# Tuning a nanobody against a recombinase catalytic domain

The target is a resolvase/invertase-type recombinase catalytic domain-containing protein from Actinomycetes, possibly just one domain of it.

Target sequence: MKPLIYGYMRVASDAPDDELDDIEQQMRRFAEVEGFCYATTFYECQNGSQAAFNELAEELQRTESHHVVVPSMSHISAHPILLAHMVQRLELDAAAQVVELCDVR

Starting nanobody (VHH): EVQLVESGGGLVQPGGSLTLSCAASGSTFGLVGMAWYRQAPGKKRELVAGILLNGNTKYMDSVKGRFTISRDNAKNSVYLQMNSLRAEDTAVYYCAAASISDDWADVYWGQGTLVTVSS

A model of the two together, with the target as the first chain:
């Protein structure tokens, strides 16, 4: 049984649907190549918001899942302090690891 | 809302030392980390050192071994001990605080304190 992986991305209000679909397809391809079952994508729609991130953390705990893929770490936060905190939260709360997509072919 | 007050900047000779201080006040319950950034003329603001609530620290490579960040949780204060200062450390140093409340995250900035390393 393949482990679940969740996608997380922060979207600009004016981002084209094509661009969002392309990024999500890249995350799904990553899951396929790396032997994961892609569960779903959580979308964060406002700069500074963590509503979708909090839902992701709860879902990881509920499903006992340990894997998150992002287009890049800046989607979690552009601020190194916040990024470090949010990644540590996933580690502590769900034993979850975050991988970046940006080096995937 | 969080207010940050920096102090401790000044003029120092190469090889010298300074201690920067930053005190956080206001709605500090949600603070999760504090950091020092710096900006030299004509350059982008860059992270120098950060410290999380649990004491975990991060340093830029060029200051590792020379600078030490520390935090006094009782005072909501962060300190940057700067030793073996070099001319390249000349910059305005900014305190930053990261805060999370409900579903929202913010970063607050101080006004900056100037450090000049010159003979």
């Amino acid at each position: 049984m393949k482990p679940l992986i969740y996608g997380y991305m922060r979207v600009a209000s004016d981002a084209p649907d094509d661009e969002l679909d392309d990024i999500e397809q890249q995350m799904r391809r990553f899951a396929e190549v790396e032997g994961f079952c892609y569960a779903t994508t959580f979308y964060e729609c406002q700069n500074g918001s963590q509503a979708a991130f909090n839902e992701l953390a709860e879902e990881l705990q509920r499903t006992e899942s340990h894997h998150v893929v992002v287009p890049s770490m800046s989607h979690i936060s552009a601020h190194p302090i916040l990024l470090a905190h949010m990644v540590q939260r996933l580690e502590l709360d769900a034993a979850a690891q975050v991988v970046e997509l940006c080096d995937v072919r | 809302e969080v207010q940050l007050v920096e102090s401790g900047g000044g003029l120092v000779q190469p090889g010298g030392s300074l201690t920067l201080s930053c005190a956080a006040s206001g709605s500090t319950f949600g603070l999760v980390g504090m950091a020092w950034y710096r900006q030299a003329p004509g350059k982008k603001r860059e992270l120098v050192a950060g410290i999380l609530l649990n004491g975990n620290t991060k340093y830029m490579d060029s200051v590792k071994g020379r600078f030490t960040i520390s935090r006094d949780n009782a005072k909501n204060s962060v300190y940057l001990q700067m030793n073996s200062l070099r001319a390249e450390d000349t910059a305005v140093y900014y305190c930053a605080a990261a805060s999370i409340s409900d579903d929202w995250a913010d970063v607050y900035w101080g006004q900056g304190t100037l450090v000049t390393v010159s003979s």

The site has two parts. On the target's His79 to Gln88 stretch, which is mostly helical, Pro80, Ile81, Leu82, Ala84 and His85 meet aliphatic binder side chains. Nearby, the binder's CDR3 makes backbone-to-backbone hydrogen bonds with target Gly48 and Gln50, where a loop enters another helix. Numbering is sequential along each chain and follows no antibody scheme.

All structures and binding effects here are computed, with nothing measured experimentally. Each mutant is built from and compared with the incumbent, the best design so far.

## 1. Positions 32, 102 and 104

According to the prediction, Val32 to Gly, Asp102 to Thr and Trp104 to Met make the binder far worse at holding the target. Val32 originally rests on target His85, while Trp104 covers the target loop from Gln46 to Ser49. Losing that coverage may matter, but the mutant has no reliable bound structure to inspect.

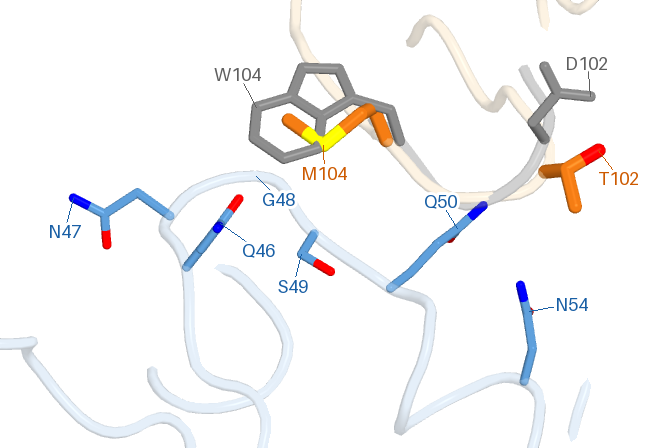
Trp104 to Met and Asp102 to Thr, with old side chains gray, new ones orange, and target Gln46 through Gln50 and Asn54 blue. Here and below, any dashes link polar atoms that lie close in one sampled model; some don't hold up in repeat predictions, and the text doesn't count them.

## 2. Positions 32 and 33

For Val32 to Tyr and Gly33 to Ala, predicted binding is much lower. In the incumbent, these CDR1 residues sit against the target helix, Val32 on His85 and Gly33 just reaching Ile81. Both replacements add bulk, so crowding is possible, although no dependable complex emerges to show it.

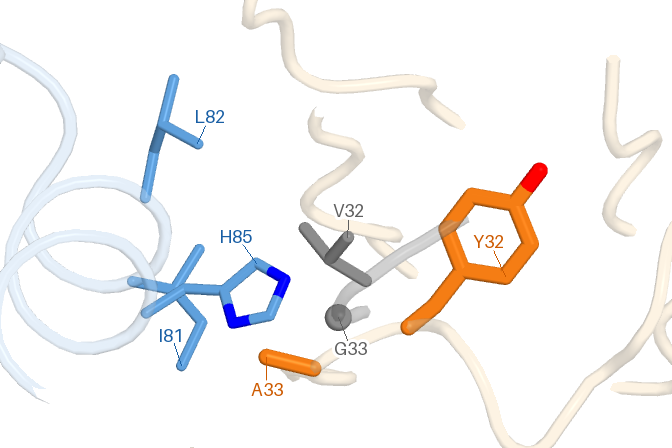
Gly33 to Ala and Val32 to Tyr beside target Ile81, Leu82 and His85.

## 3. Positions 32 and 33

With Val32 to Asn and Gly33 to Phe in place, the binder is expected to bind far worse. Asparagine puts a polar amide where valine meets target His85, and phenylalanine adds a ring near target Ile81. Either could disturb the fit, but the mutant cannot be placed with confidence.

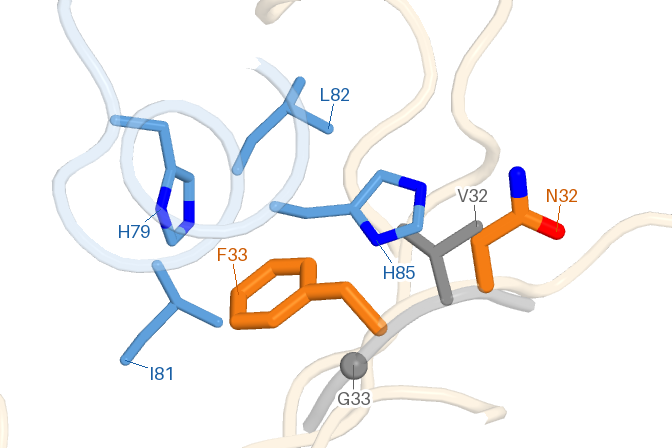
Gly33 to Phe and Val32 to Asn with target His79, Ile81, Leu82 and His85.

## 4. Positions 96, 104 and 105

The prediction is that Ala96 to Asn, Trp104 to Asp and Ala105 to Leu make the binder better at holding the target. Ala96 only grazes target Ile81, whereas Asn96 hydrogen-bonds to target His79. Leu105 keeps alanine's backbone bond to target Gly48 and extends its packing from Gln50 and Leu82 to Gly48, Ser49 and Met86, bridging both parts of the site.

Asp104 gives up nearly all of tryptophan's loop contact, so that ring appears dispensable. Binder Asp102 gains backbone hydrogen bonds to target Gln50 and Asn54, while Ile100 stops packing against Gln50. No single replacement can take the credit, and all three carry forward.

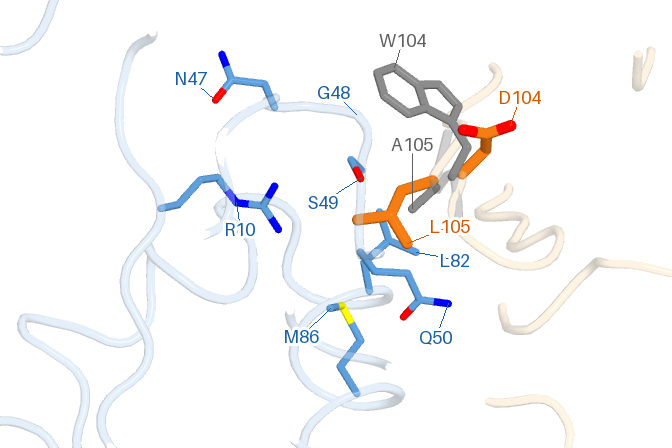
Ala105 to Leu and Trp104 to Asp with target Arg10, Asn47 through Gln50, Leu82 and Met86.

## 5. Positions 52 and 103

For Leu52 to Phe and Asp103 to Met, computed binding is far lower, with no trustworthy complex. The incumbent's Leu52 only skims the target helix, but Asp103 pairs with the backbone of target Gln50, rests on Ala51 and hydrogen-bonds to Asn54. Methionine is a poor substitute for that polar side chain, which may contribute.

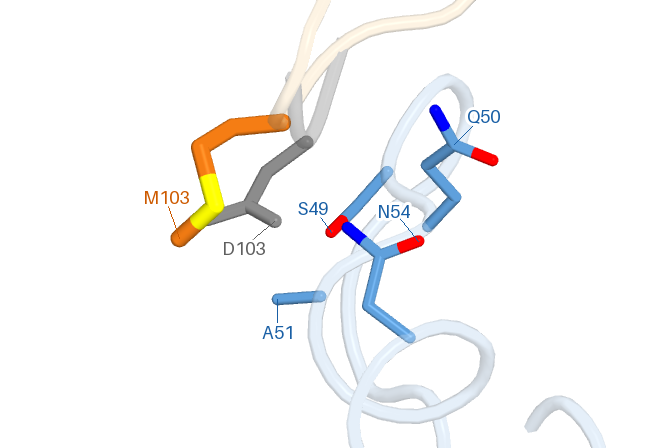
Asp103 to Met beside target Ser49, Gln50, Ala51 and Asn54.

## 6. Positions 100, 102 and 105

With Ile100 to Val, Asp102 to Gly and Leu105 to Ala, the binder is predicted to bind worse. Position 100 trades target Leu82 and His85 for Gln50. The backbone bonds at binder positions 102 and 105 survive, but Ala105 packs against target Leu82 alone. Lost nonpolar contact seems the likeliest cost.

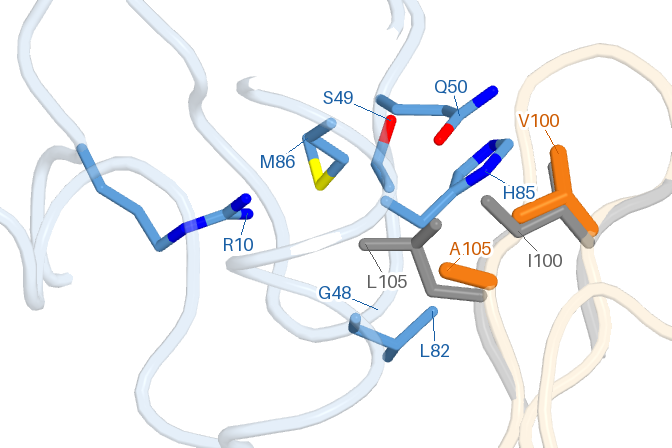
Leu105 to Ala and Ile100 to Val with target Gly48 through Gln50, Leu82, His85 and Met86.

## 7. Positions 99, 100 and 105

As modelled, Ser99 to Asp, Ile100 to Ala and Leu105 to Ile make the binder much worse at holding the target. They put a charge near target Leu82, shorten the side chain lying on Leu82 and His85, and move the branch at binder position 105 closer to the backbone. Without a credible bound structure, the cause stays open.

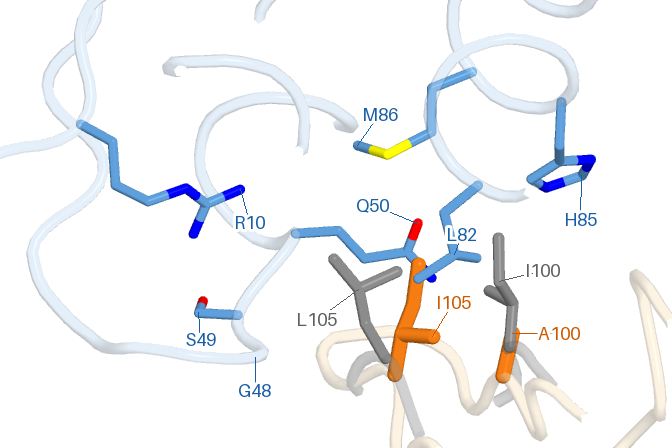
Leu105 to Ile and Ile100 to Ala near target Gly48 through Gln50, Leu82, His85 and Met86.

## 8. Positions 52, 98 and 107

For Leu52 to Gly, Ala98 to Val and Val107 to Ile, predicted binding is much lower. The binder shifts, moving position 52 toward target Leu92 and Asp93. Position 98 goes from target Ile81 and Leu82 to Leu82 and His85, and Ile107 adds Ile81 and Leu82 to its His79 contact.

New packing appears elsewhere, but binder Val32 and Ala35 lose their hold on target His85 and Ile81, and binder Asn54 loses its hydrogen bond to target Gln88. The new contacts apparently do not repay the lost ones.

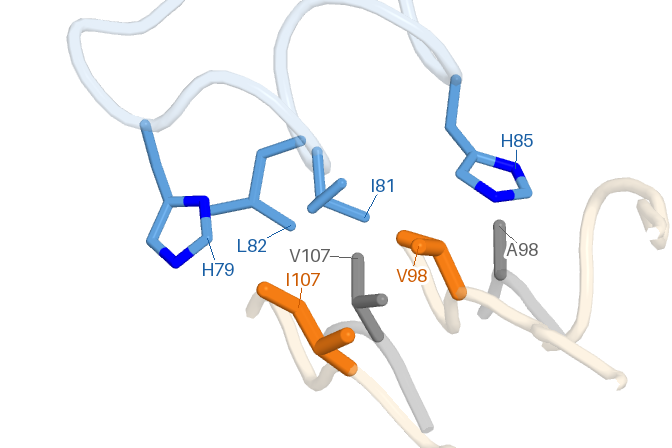
Ala98 to Val and Val107 to Ile, with the old binder overlaid on the new pose, beside target His79, Ile81, Leu82 and His85.

## 9. Positions 100 and 102

With Ile100 to Val and Asp102 to Gly in place, the binder is expected to bind better. Val100 sits more lightly on target Leu82 and His85, while binder Val107 gains packing on Leu82. Gly102 keeps the hydrogen bonds to target Gln50 and Asn54, which use its backbone and need no side chain.

Both replacements join the incumbent. This design differs from mutant 6 only at position 105, which isolates a predicted advantage for leucine over alanine.

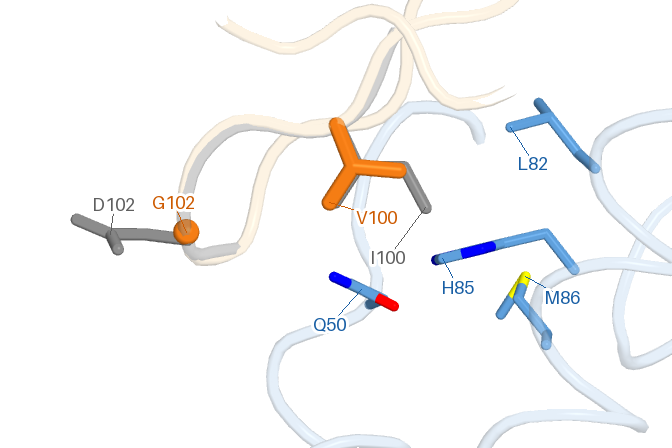
Ile100 to Val and Asp102 to Gly with target Gln50, Leu82, His85 and Met86.

## 10. Positions 103, 105 and 106

According to the prediction, Asp103 to Gly, Leu105 to Pro and Asp106 to Thr leave the binder far worse at holding the target. No convincing complex results. Asp106 is peripheral in the incumbent, but Asp103 and Leu105 pair with the target backbone at Gln50 and Gly48. Glycine adds flexibility and proline lacks a backbone NH, so either could undermine that pairing.

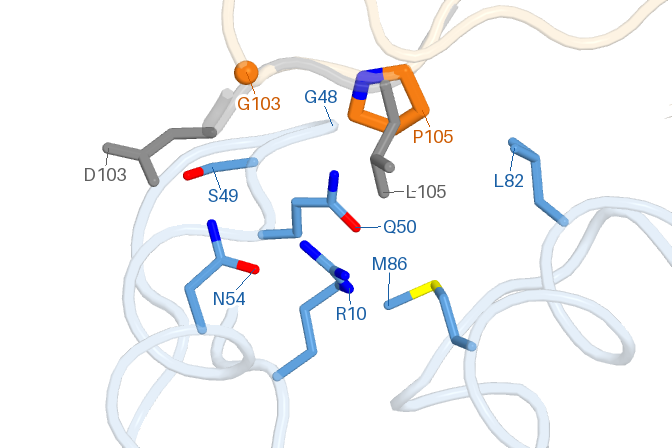
Leu105 to Pro and Asp103 to Gly with target Gly48 through Gln50, Asn54, Leu82 and Met86.

## 11. Positions 102, 105 and 107

For Gly102 to Tyr, Leu105 to His and Val107 to Phe, computed binding drops sharply. Leu105 and Val107 both lean on target Leu82 in the incumbent, and Gly102 bonds to target Gln50 and Asn54. Rigid rings may fit this closely held loop poorly, though the mutant's placement is too uncertain to tell.

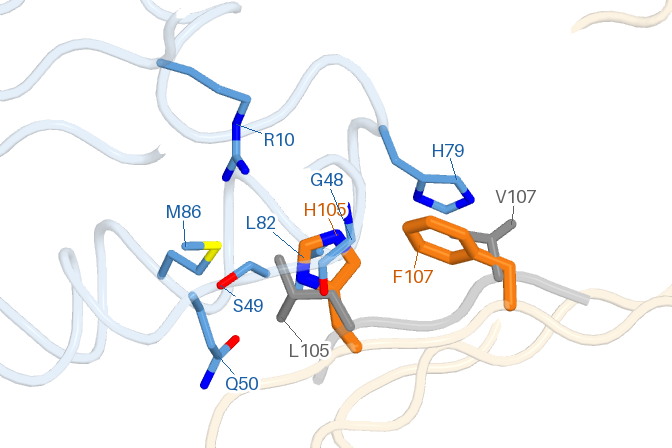
Leu105 to His and Val107 to Phe near target Gly48 through Gln50, His79, Leu82 and Met86.

## 12. Positions 31, 56 and 58

With Leu31 to Ile, Asn56 to Arg and Lys58 to Ile, the binder is predicted to bind better. Position 31 has no consistent target contact before or after. In CDR2, Arg56 brushes target Ala84 as well as the Gln88 that asparagine reaches, and Ile58 gains light contact with target Ile81 and Ala84.

Isoleucine may suit that nonpolar patch better than lysine, but such faint contacts do not really explain the gain. All three replacements carry forward.

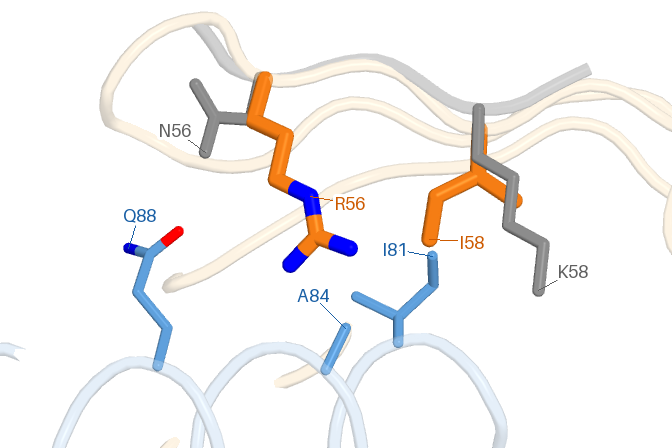
Asn56 to Arg and Lys58 to Ile beside target Ile81, Ala84 and Gln88.

## 13. Positions 29, 52 and 105

As computed, Phe29 to Ser, Leu52 to Phe and Leu105 to Ala make the binder much worse at holding the target. Position 29 stays off the interface, and Phe52 adds target Ile81 to leucine's Ala84 contact. However, Ala105 packs only against target Leu82, and binder Asn54 loses its bond to target Gln88. This fits the earlier preference for Leu105, though the other replacements may contribute.

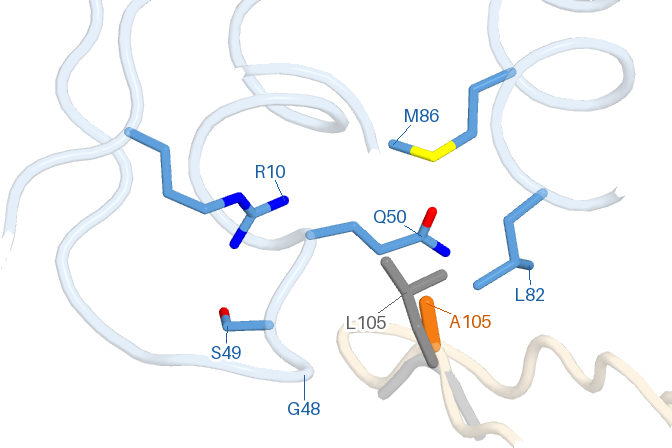
Leu105 to Ala with target Arg10, Gly48 through Gln50, Leu82 and Met86.

## 14. Positions 98 and 102

For Ala98 to Trp and Gly102 to Thr, predicted binding is far lower, and no reliable binding geometry emerges. Ala98's methyl already touches target Ile81 and Leu82, so an indole probably lacks room. Threonine could also restrict the backbone through which Gly102 bonds to target Gln50 and Asn54.

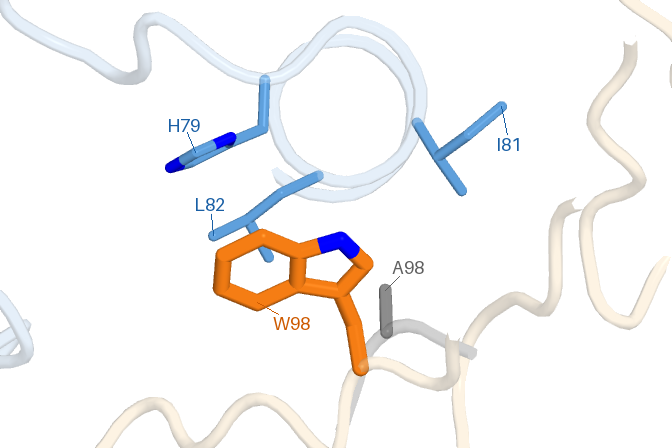
Ala98 to Trp beside target His79, Ile81 and Leu82.

## 15. Positions 33, 56 and 102

With Gly33 to Thr, Arg56 to Glu and Gly102 to Asn in place, the binder is expected to bind far worse. Light contacts become firmer: Thr33 presses on target Ile81 and His85, and Glu56 hydrogen-bonds to target Gln88. Binder Leu47, Leu52 and Ile58 also gain packing on that helix.

In CDR3, however, Asn102 loses the bond to target Asn54, Ala98 loses target Ile81, and Leu105 stops packing against target Gly48 and Ser49. The gains along the helix seem to come at CDR3's expense.

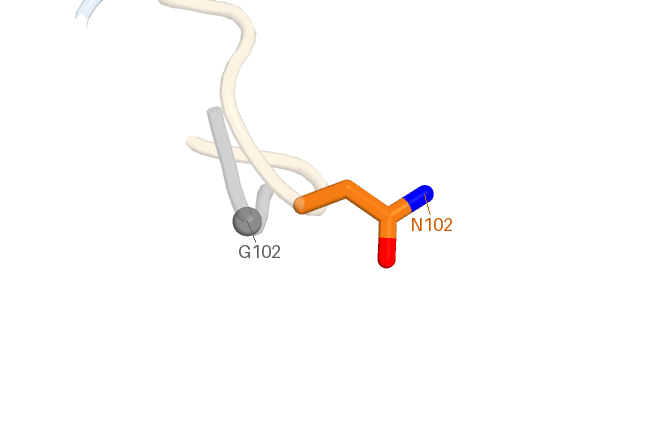
Gly102 to Asn, with no target residue close enough to be drawn.

## 16. Positions 99, 100 and 103

According to the prediction, Ser99 to Tyr, Val100 to Leu and Asp103 to Asn make the binder far worse at holding the target. Tyr99, like serine, hardly reaches target Leu82, Leu100 settles against target His85, and Asn103 keeps aspartate's contacts. Binder Gly102 loses its backbone bond to target Asn54, but the contacts alone do not explain so large a drop.

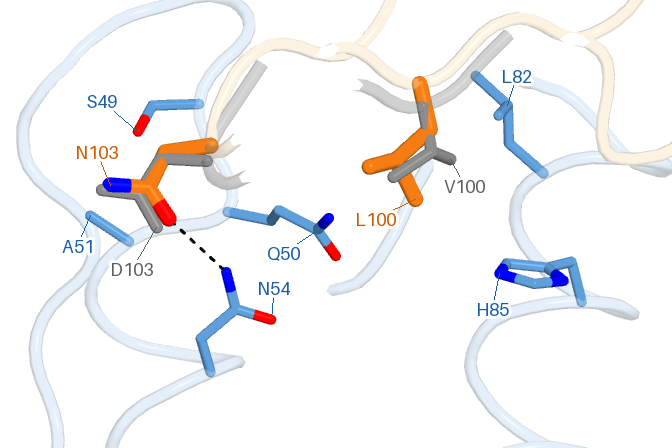
Asp103 to Asn and Val100 to Leu with target Ser49 through Ala51, Asn54, Leu82 and His85.

## The resulting design and what the target wants

Mutant 12 is the best overall, with predicted binding far better than the start. It carries Leu31 to Ile, Asn56 to Arg, Lys58 to Ile, Ala96 to Asn, Ile100 to Val, Asp102 to Gly, Trp104 to Asp and Ala105 to Leu.

Final sequence: EVQLVESGGGLVQPGGSLTLSCAASGSTFGIVGMAWYRQAPGKKRELVAGILLNGRTIYMDSVKGRFTISRDNAKNSVYLQMNSLRAEDTAVYYCNAASVSGDDLDVYWGQGTLVTVSS

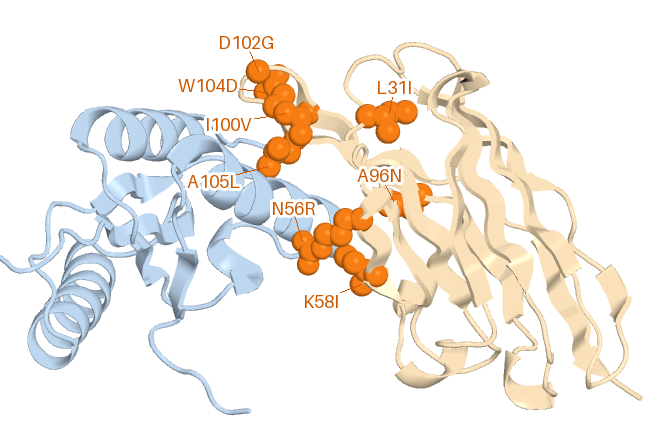
The whole final complex, with the target pale blue, the binder pale orange and side chains that differ from the start as orange spheres.

The predictions favor a CDR3 that bonds through its backbone: Gly102 to target Gln50 and Asn54, Asp103 to Gln50, and Leu105 to Gly48. Polar Asp103 also bonds to target Asn54. The best-supported side-chain choice is leucine at 105, which reaches from the target loop across to Leu82 and Met86.

Along the target helix, the favored binder residues are modest and aliphatic: Val32 on His85, Ala35 on Ile81, Leu47 on Pro80, Leu52 on Ala84, and Ala98 on Ile81 and Leu82. At the ends, binder Asn54 hydrogen-bonds to target Gln88, and Asn96 to target His79, which Val107 also covers.

The predictions argue against shrinking Leu105 to alanine. More tentatively, since those replacements come in groups, they disfavor enlarging Gly33 or Ala98, replacing Val32, Leu52 or Asp103, and adding helix contacts at the cost of CDR3's backbone bonds.